# Design review: a minibinder for an HTH marR-type domain-containing protein

Target sequence: MGKPSHLVEFEHMVLGRHQLSSTTRRHQEGRLERSAYIMLSRIEVQGPMSIGQLSDAFQLDVSTVNRQTAHAMRAGLLERIPDPEGGMARKFRLTEEGERRLREERDTHVKDLDRVFEDWSAEDVETFARYLQRFNTSVERITGQPWPRS

Starting binder: MRERIEELLDFLEKNRDGPLSKADMNAILDFVWDAIVEVVDNDDDDDDDDDKEIFDLLDELIAFVENGGNDNEEFIDKAIRLLRLLLRALQ

Predicted structure:
């Protein structure tokens, strides 16, 4: 008998419709755009990244990444530095303000999830997180696009 | 910012065939990035073609430095064009 992948496909499709960002639209000023949150989160875990590395990580063309990083620099979230490893490519790292804004945004997302899980047990939330990680890791193995984890 | 762009333009136009190290090129790129950051705040939404040209030239300058070009005139010509676009966008 085949695995019941159709159950996962249906819920994954529905999840894509809801996105937790829609539950946080009540908070306007000081919020990070979704693309900025994801980019800063990647740099936080991976360390300083070049335009080329960001382009590869997100499968975006270089001009799109240049535009996104310019906006993040204007907002004071990223700074351009010499490559700490001595290469010619400049890299982008989080500023102190970028780290603070990322932490605040992450805390807001966690609070939104607390509302979703209000009547869940702690064990069920932990189990859900473990299966999400297993699923994401399985996708990353197939796509060859790993997301670094501690 | 405008006055600093004009000073760099004047220098580059007068020194088109002058020597530039990779460190000099990166310093010019660092300045260009600072100027671009100011342009994105000027909200030039009505002319996406200008934004596209700015970022296309930026891509070319970055690629020139990273891919080992030593053709100073080509880098300087592209930098001059990009700086002129930035000067227009800041008006």
């Amino acid at each position: 008998m085949g695995k019941p992948s159709h159950l996962v496909e249906f819920e994954h499709m529905v999840l894509g419709r809801h996105q937790l960002s829609s539950t946080t639209r009540r908070h306007q000023e000081g919020r990070l755009e979704r693309s900025a949150y994801i980019m800063l989160s990647r740099i936080e875990v991976q360390g300083p990244m070049s335009i080329g590395q960001l382009s590869d990580a997100f499968q975006l063309d270089v001009s799109t990444v240049n535009r996104q990083t310019a906006h993040a620099m204007r907002a004071g979230l990223l700074e351009r530095i010499p490559d700490p490893e001595g290469g010619m490519a400049r890299k982008f790292r989080l500023t102190e303000e970028g780290e603070r804004r990322l932490r605040e945004e992450r805390d807001t997302h966690v609070k939104d999830l607390d509302r979703v899980f209000e009547d869940w047990s702690a064990e069920d939330v932990e189990t859900f997180a473990r299966y999400l990680q297993r699923f994401n890791t399985s996708v990353e193995r197939i796509t060859g696009q790993p997301w670094p984890r501690s | 910012m405008r006055e600093r762009i004009e000073e760099l333009l004047d220098f580059l136009e007068k020194n088109r065939d002058g020597p530039l190290s990779k460190a000099d090129m990166n310093a010019i790129l660092d300045f260009v990035w600072d100027a671009i950051v100011e342009v994105v705040d000027n909200d030039d939404d009505d002319d996406d073609d200008d934004d596209k040209e700015i970022f296309d030239l930026l891509d070319e300058l970055i690629a020139f430095v990273e891919n080992g070009g030593n053709d100073n005139e080509e880098f300087i010509d592209k930098a001059i064009r990009l700086l002129r676009l930035l000067l227009r966008a800041l008006q």

All structures and effects on binding described here are computed predictions, not measurements.

## Val40 to Leu, Asp51 to Glu

With Leu40 and Glu51 in place, the binder appears to match the starting design in predicted affinity. Its loop residue 40 still rests on target Ala70 and His71 but leaves Arg74, while the longer Glu51 forms a salt bridge with target Arg67. Gain and loss may cancel, and the starting design remains the parent.

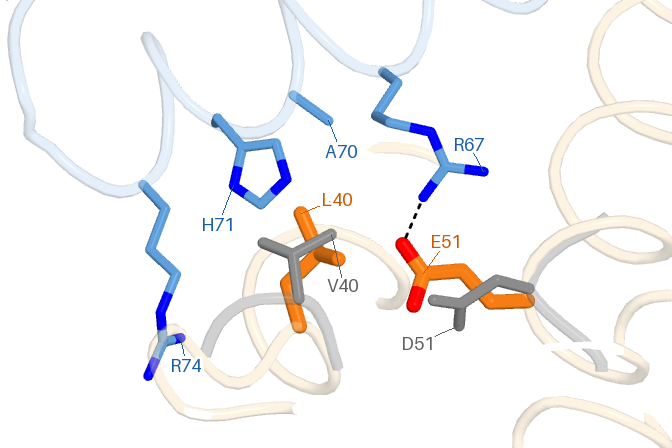
Val40 to Leu and Asp51 to Glu (old side chains gray, new orange) beside target Arg67, Ala70, His71 and Arg74 (blue). Throughout, dashed lines are the polar contacts of just the one model drawn; only those that persist from model to model count as bonds in the text.

## Ile36 to Gly, Asp56 to Ala

Once Gly36 and Ala56 are introduced, the predicted interaction weakens sharply, and the binder cannot be placed reliably. The original residues only graze target Ala70 and Ser63, so contacts explain little. Glycine may destabilize binder helix 2, but neither substitution is tested alone.

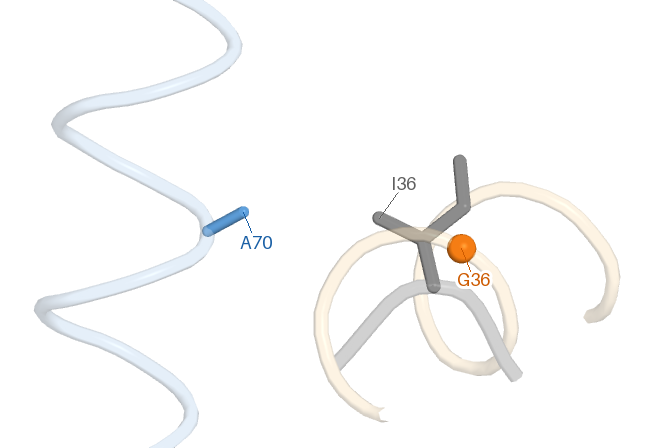
Ile36 to Gly, overlaid on the parent's pose, beside target Ala70.

## Leu58 to Asn, Glu66 to Gln

The Asn58 and Gln66 candidate is predicted to be a far worse binder, with no dependable pose. In the parent, these helix 3 positions lie against target Asn66 and Ala89, respectively. Replacing leucine with a polar amide may disrupt both interface and helix packing.

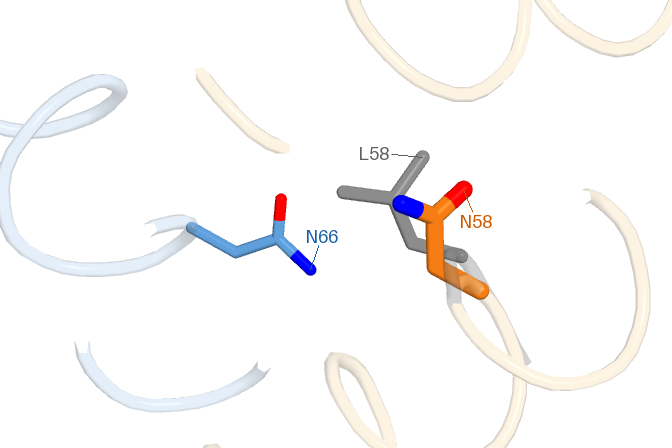
Leu58 to Asn beside target Asn66.

## Lys22 to Asp, Asn26 to Met

Placing Asp22 and Met26 in helix 2 favors predicted binding, and this candidate becomes the parent. Met26 retains the contact with target Arg90, while residue 22 leaves target Met88 and binder Asp59 loses target Ser63 and Asn66. Methionine may fit arginine's hydrocarbon stem better, and reversing lysine's charge may suit this basic region.

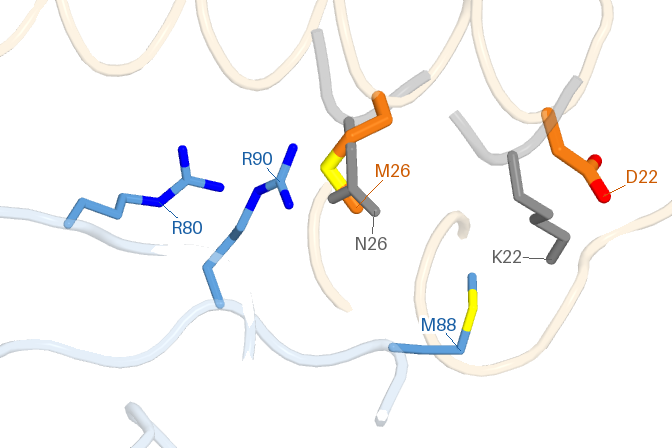
Lys22 to Asp and Asn26 to Met beside target Arg80, Met88 and Arg90.

## Asp41 to Arg, Val65 to Ile

Against the parent, the Arg41 and Ile65 candidate loses on predicted affinity. Arg41 gains a backbone hydrogen bond with target His71, Ile65 still only brushes target Met88, and binder Glu66 leaves target Ala89. A positive charge near target Arg74 may also be unfavorable.

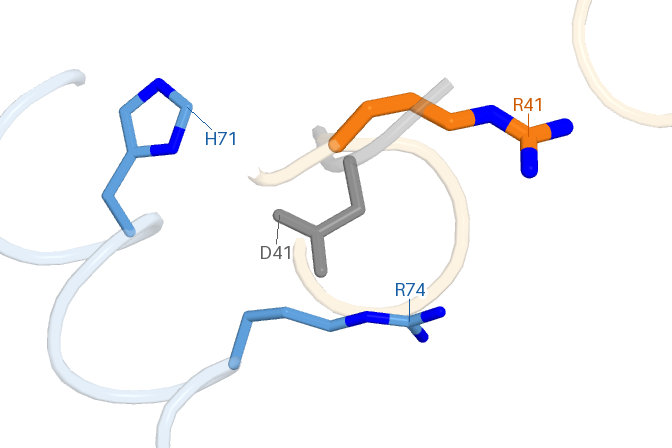
Asp41 to Arg beside target His71 and Arg74.

## Val37 to Tyr, Phe55 to Asp

Relative to the parent, Tyr37 with Asp55 greatly weakens the modelled association, leaving the pose uncertain. The parent's Val37 sits against target Met73 and Arg74, and its Phe55 covers target Asn66, Arg67 and Ala70. Tyrosine may crowd the first patch while aspartate uncovers the second.

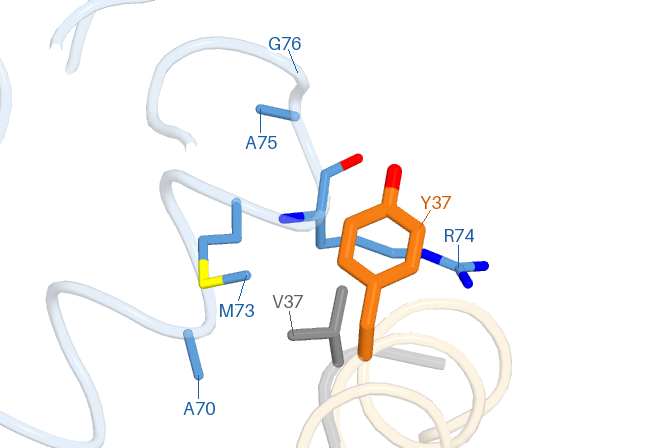
Val37 to Tyr, overlaid on the parent's pose, near target Ala70, Met73 and Arg74.

## Leu29 to Met, Asp46 to Glu

With Met29 and Glu46, the binder is expected to match the parent, which is retained. Methionine, uncharged like leucine, only skims target Arg80, and loop residue 46 loses a marginal contact with target Arg67. Binder Asp22 and Met26 settle against target Met88 without evident benefit.

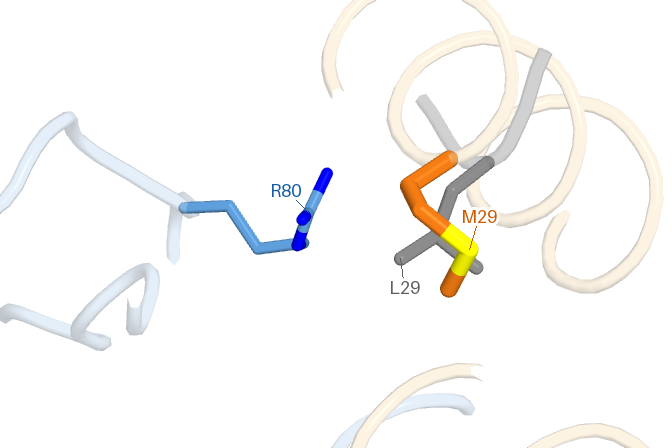
Leu29 to Met beside target Arg80.

## Ile36 to Leu, Phe55 to Asp

Once Leu36 and Asp55 are introduced, predicted binding is essentially unaltered, and the parent stays. Leu36 sits more fully on target Ala70. Asp55 trades aromatic packing for contact with target Ser63 and a salt bridge to target Arg67, which binder Asp51 also engages. Asp55 is thus tolerable here, suggesting that Tyr37 drives the earlier collapse or that Leu36 compensates.

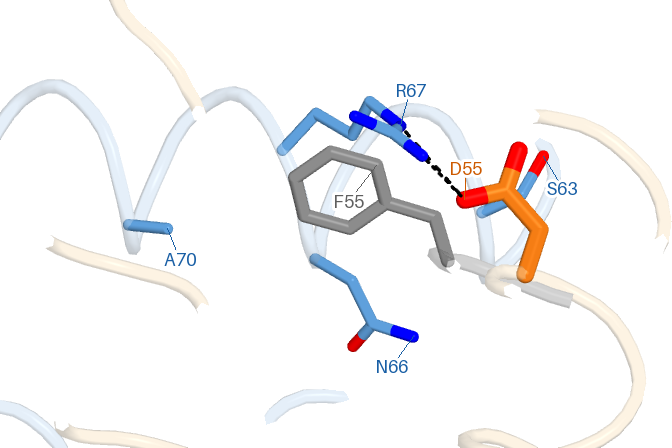
Phe55 to Asp beside target Ser63, Asn66, Arg67 and Ala70.

## Leu29 to Glu, Asp51 to Glu

Glutamates at 29 and 51 favor modelled binding, and both are carried forward. Glu29 turns a glancing contact with target Arg80 into a salt bridge, while Glu51 merely brushes target Arg67 and His71. Binder Met26 shifts from target Arg90 to Met88, joined there by Asp22. The new charge pair is the likeliest cause, since earlier candidates containing Glu51 or Met29 only tie.

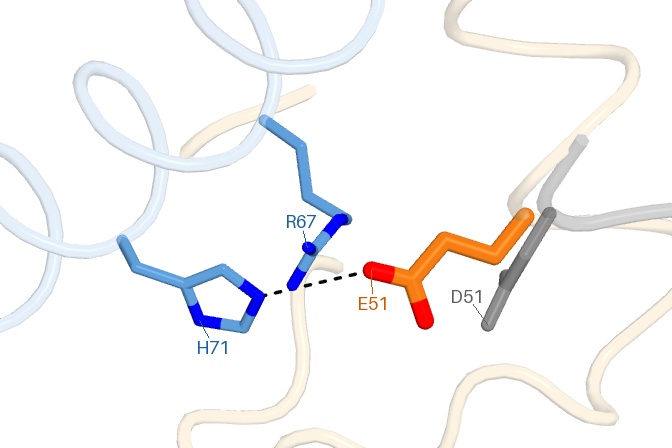
Asp51 to Glu beside target Arg67 and His71.

## Asp43 to Glu, Asp44 to Ser

The Glu43 and Ser44 candidate ties with the parent on predicted affinity and is set aside. Neither loop position makes lasting contact with the target before or after, which plausibly explains the indifference.

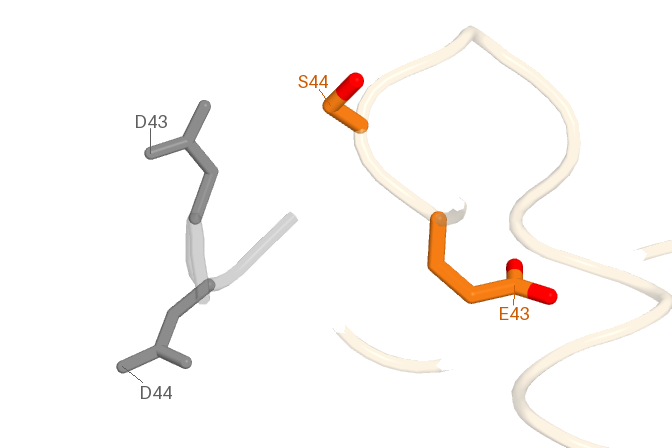
Asp43 to Glu and Asp44 to Ser, with the parent overlaid on the new pose and no target residue nearby.

## Asn42 to Pro, Asp59 to Ala

Pro42 with Ala59 strengthens the predicted association, giving a new parent. Residue 42 exchanges a hydrogen bond to target His71 for packing against Arg74, while Ala59 stays on target Val62. Binder Asp56 gains a backbone hydrogen bond with target Ser63, and binder Glu38 loses one with Arg74. Proline may steady the loop, and alanine may suit nonpolar valine better than an acid does.

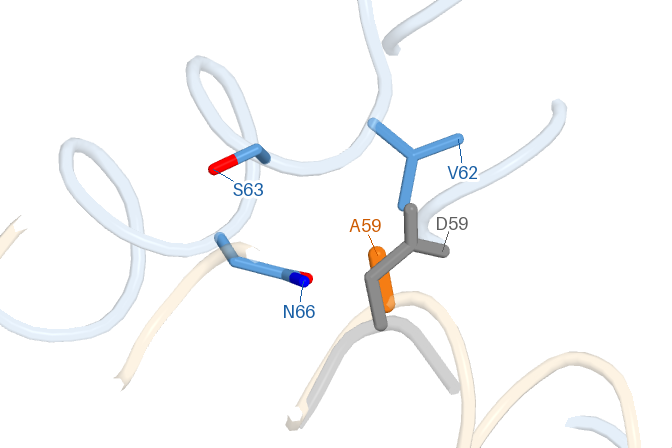
Asp59 to Ala beside target Val62, Ser63 and Asn66.

## Asp30 to Leu, Asp41 to Ser

With Leu30 and Ser41 in place, the binder is predicted to fall far short of the parent. Leucine cannot reproduce Asp30's salt bridges from helix 2 to target Arg80 and Arg90, probably the main cost. Neither Ser41's backbone hydrogen bond with target His71 nor a new bridge from binder Asp44 to target Arg67 makes up the loss.

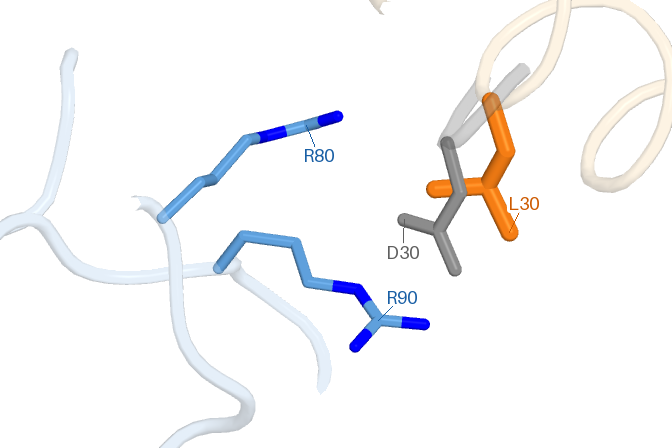
Asp30 to Leu beside target Arg80 and Arg90.

## Pro42 to Glu, Asn67 to Gly

Once Glu42 and Gly67 are introduced, the computed interaction holds about level, and neither is kept. Glutamate lies against target Arg74 as proline does, so the ring seems dispensable. Binder position 67 has no stable target contact either way.

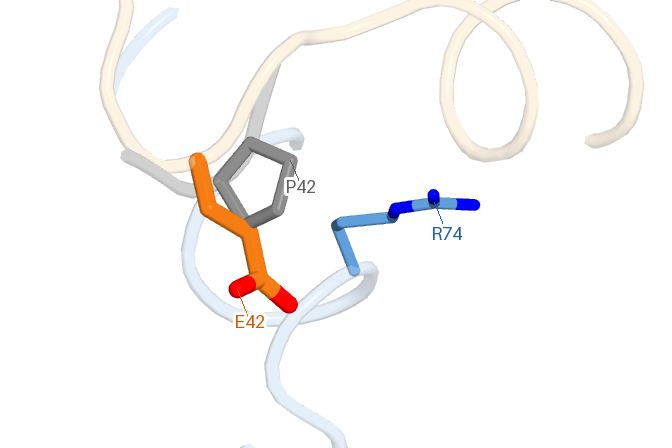
Pro42 to Glu beside target Arg74.

## Val37 to Asp, Asp45 to Ser

The Asp37 and Ser45 candidate is modelled as a worse binder. Aspartate gives up most of valine's packing against target Met73 and Arg74, while Ser45 loses only a faint contact with target Arg67. Despite the nearby arginine, position 37 seems to prefer a nonpolar side chain.

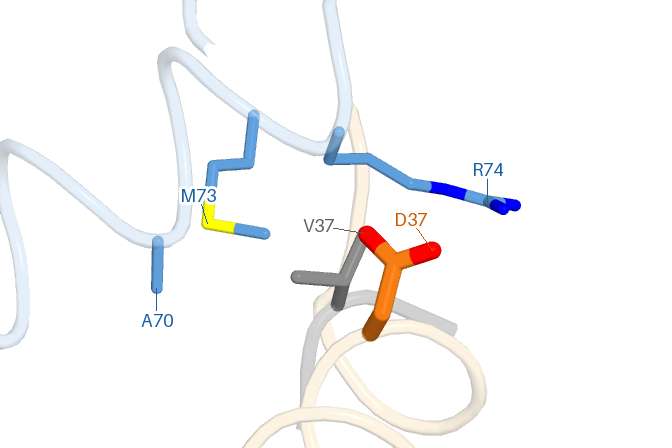
Val37 to Asp beside target Ala70, Met73 and Arg74.

## Val40 to Glu, Asp41 to Leu

Glu40 and Leu41 in the binder's loop have a neutral influence on predicted binding and are not adopted. Both only graze target Arg74, and the packing from binder positions 40 and 42 is lost. New backbone hydrogen bonds with target Arg74 and Asn66 may compensate.

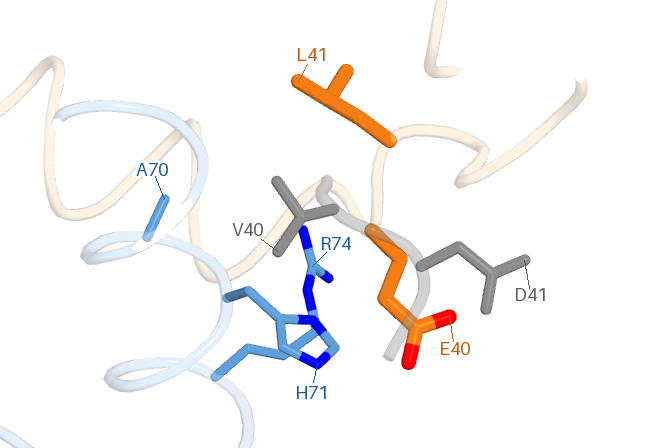
Val40 to Glu and Asp41 to Leu beside target Ala70, His71 and Arg74.

## Met26 to Lys, Asp30 to Glu

Against the parent, the Lys26 and Glu30 candidate loses on computed affinity. Glu30 preserves the bridges to target Arg80 and Arg90, but the binder loosens around target Met88 and Ala89. Lysine may be repelled by the arginines, or the longer acid may displace helix 2.

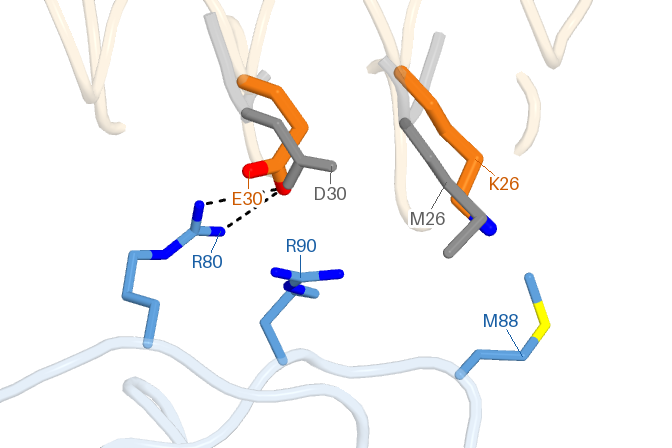
Met26 to Lys and Asp30 to Glu beside target Arg80, Met88 and Arg90.

## Asp30 to Glu, Ala59 to Val

Relative to the parent, Glu30 with Val59 weakens the predicted association. The salt bridges survive and Val59 reaches target Ser63 as well as Val62, but binder Asp22 and Met26 leave target Met88. Both Glu30 candidates lose packing there, suggesting that the acid's length matters, though neither isolates it.

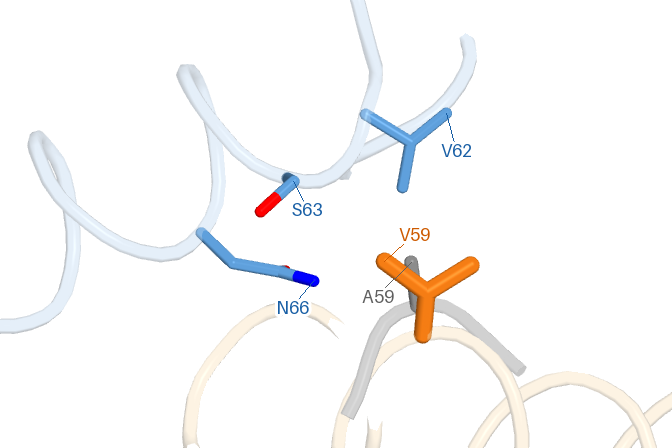
Ala59 to Val beside target Val62, Ser63 and Asn66.

## Glu29 to Asp, Asp43 to Gly

With Asp29 and Gly43, the binder appears to equal the parent in predicted affinity, so the parent stands. The shorter acid loses packing against target Arg80 but keeps the salt bridge, suggesting that charge matters more than length here. Position 43 remains away from the target.

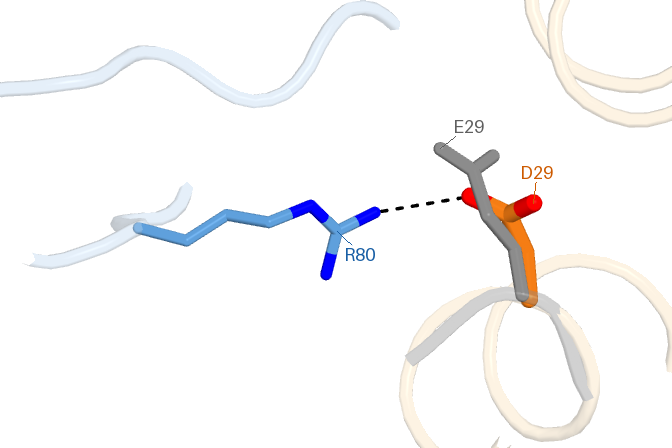
Glu29 to Asp beside target Arg80.

## The resulting design

The best design carries Lys22 to Asp, Asn26 to Met, Leu29 to Glu, Asn42 to Pro, Asp51 to Glu and Asp59 to Ala. It is predicted to bind far better than the start, with a confidently modelled interface.

Final binder: MRERIEELLDFLEKNRDGPLSDADMMAIEDFVWDAIVEVVDPDDDDDDDDEKEIFDLLAELIAFVENGGNDNEEFIDKAIRLLRLLLRALQ

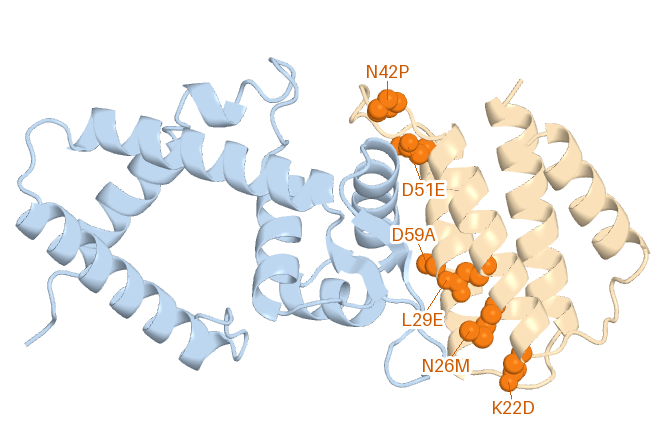
The final complex, with the target pale blue, the binder pale orange and substituted side chains as orange spheres.

## What the target wants

The predictions favor acids on binder helix 2 facing target Arg80 and Arg90: Glu or Asp at 29, and Asp at 30. Nearby, binder Asp22 and Met26 rest on target Met88.

They also favor a nonpolar center. Binder Trp33, never varied, spans target Ile51, Asn66, Ala70, Met73, Arg80 and Phe92, supported by the binder's compact Val37, Leu58 and small Ala59. Binder Phe55 packs broadly but can give way to Asp when paired with Leu36, and loop positions 40 to 46 tolerate several substitutions.

Because substitutions come in pairs, individual blame is an inference. With that caveat, the predictions favor avoiding Leu or Glu at binder position 30, positive charge at 26 or 41, Gly at 36, Tyr or Asp at 37, and Asn at 58.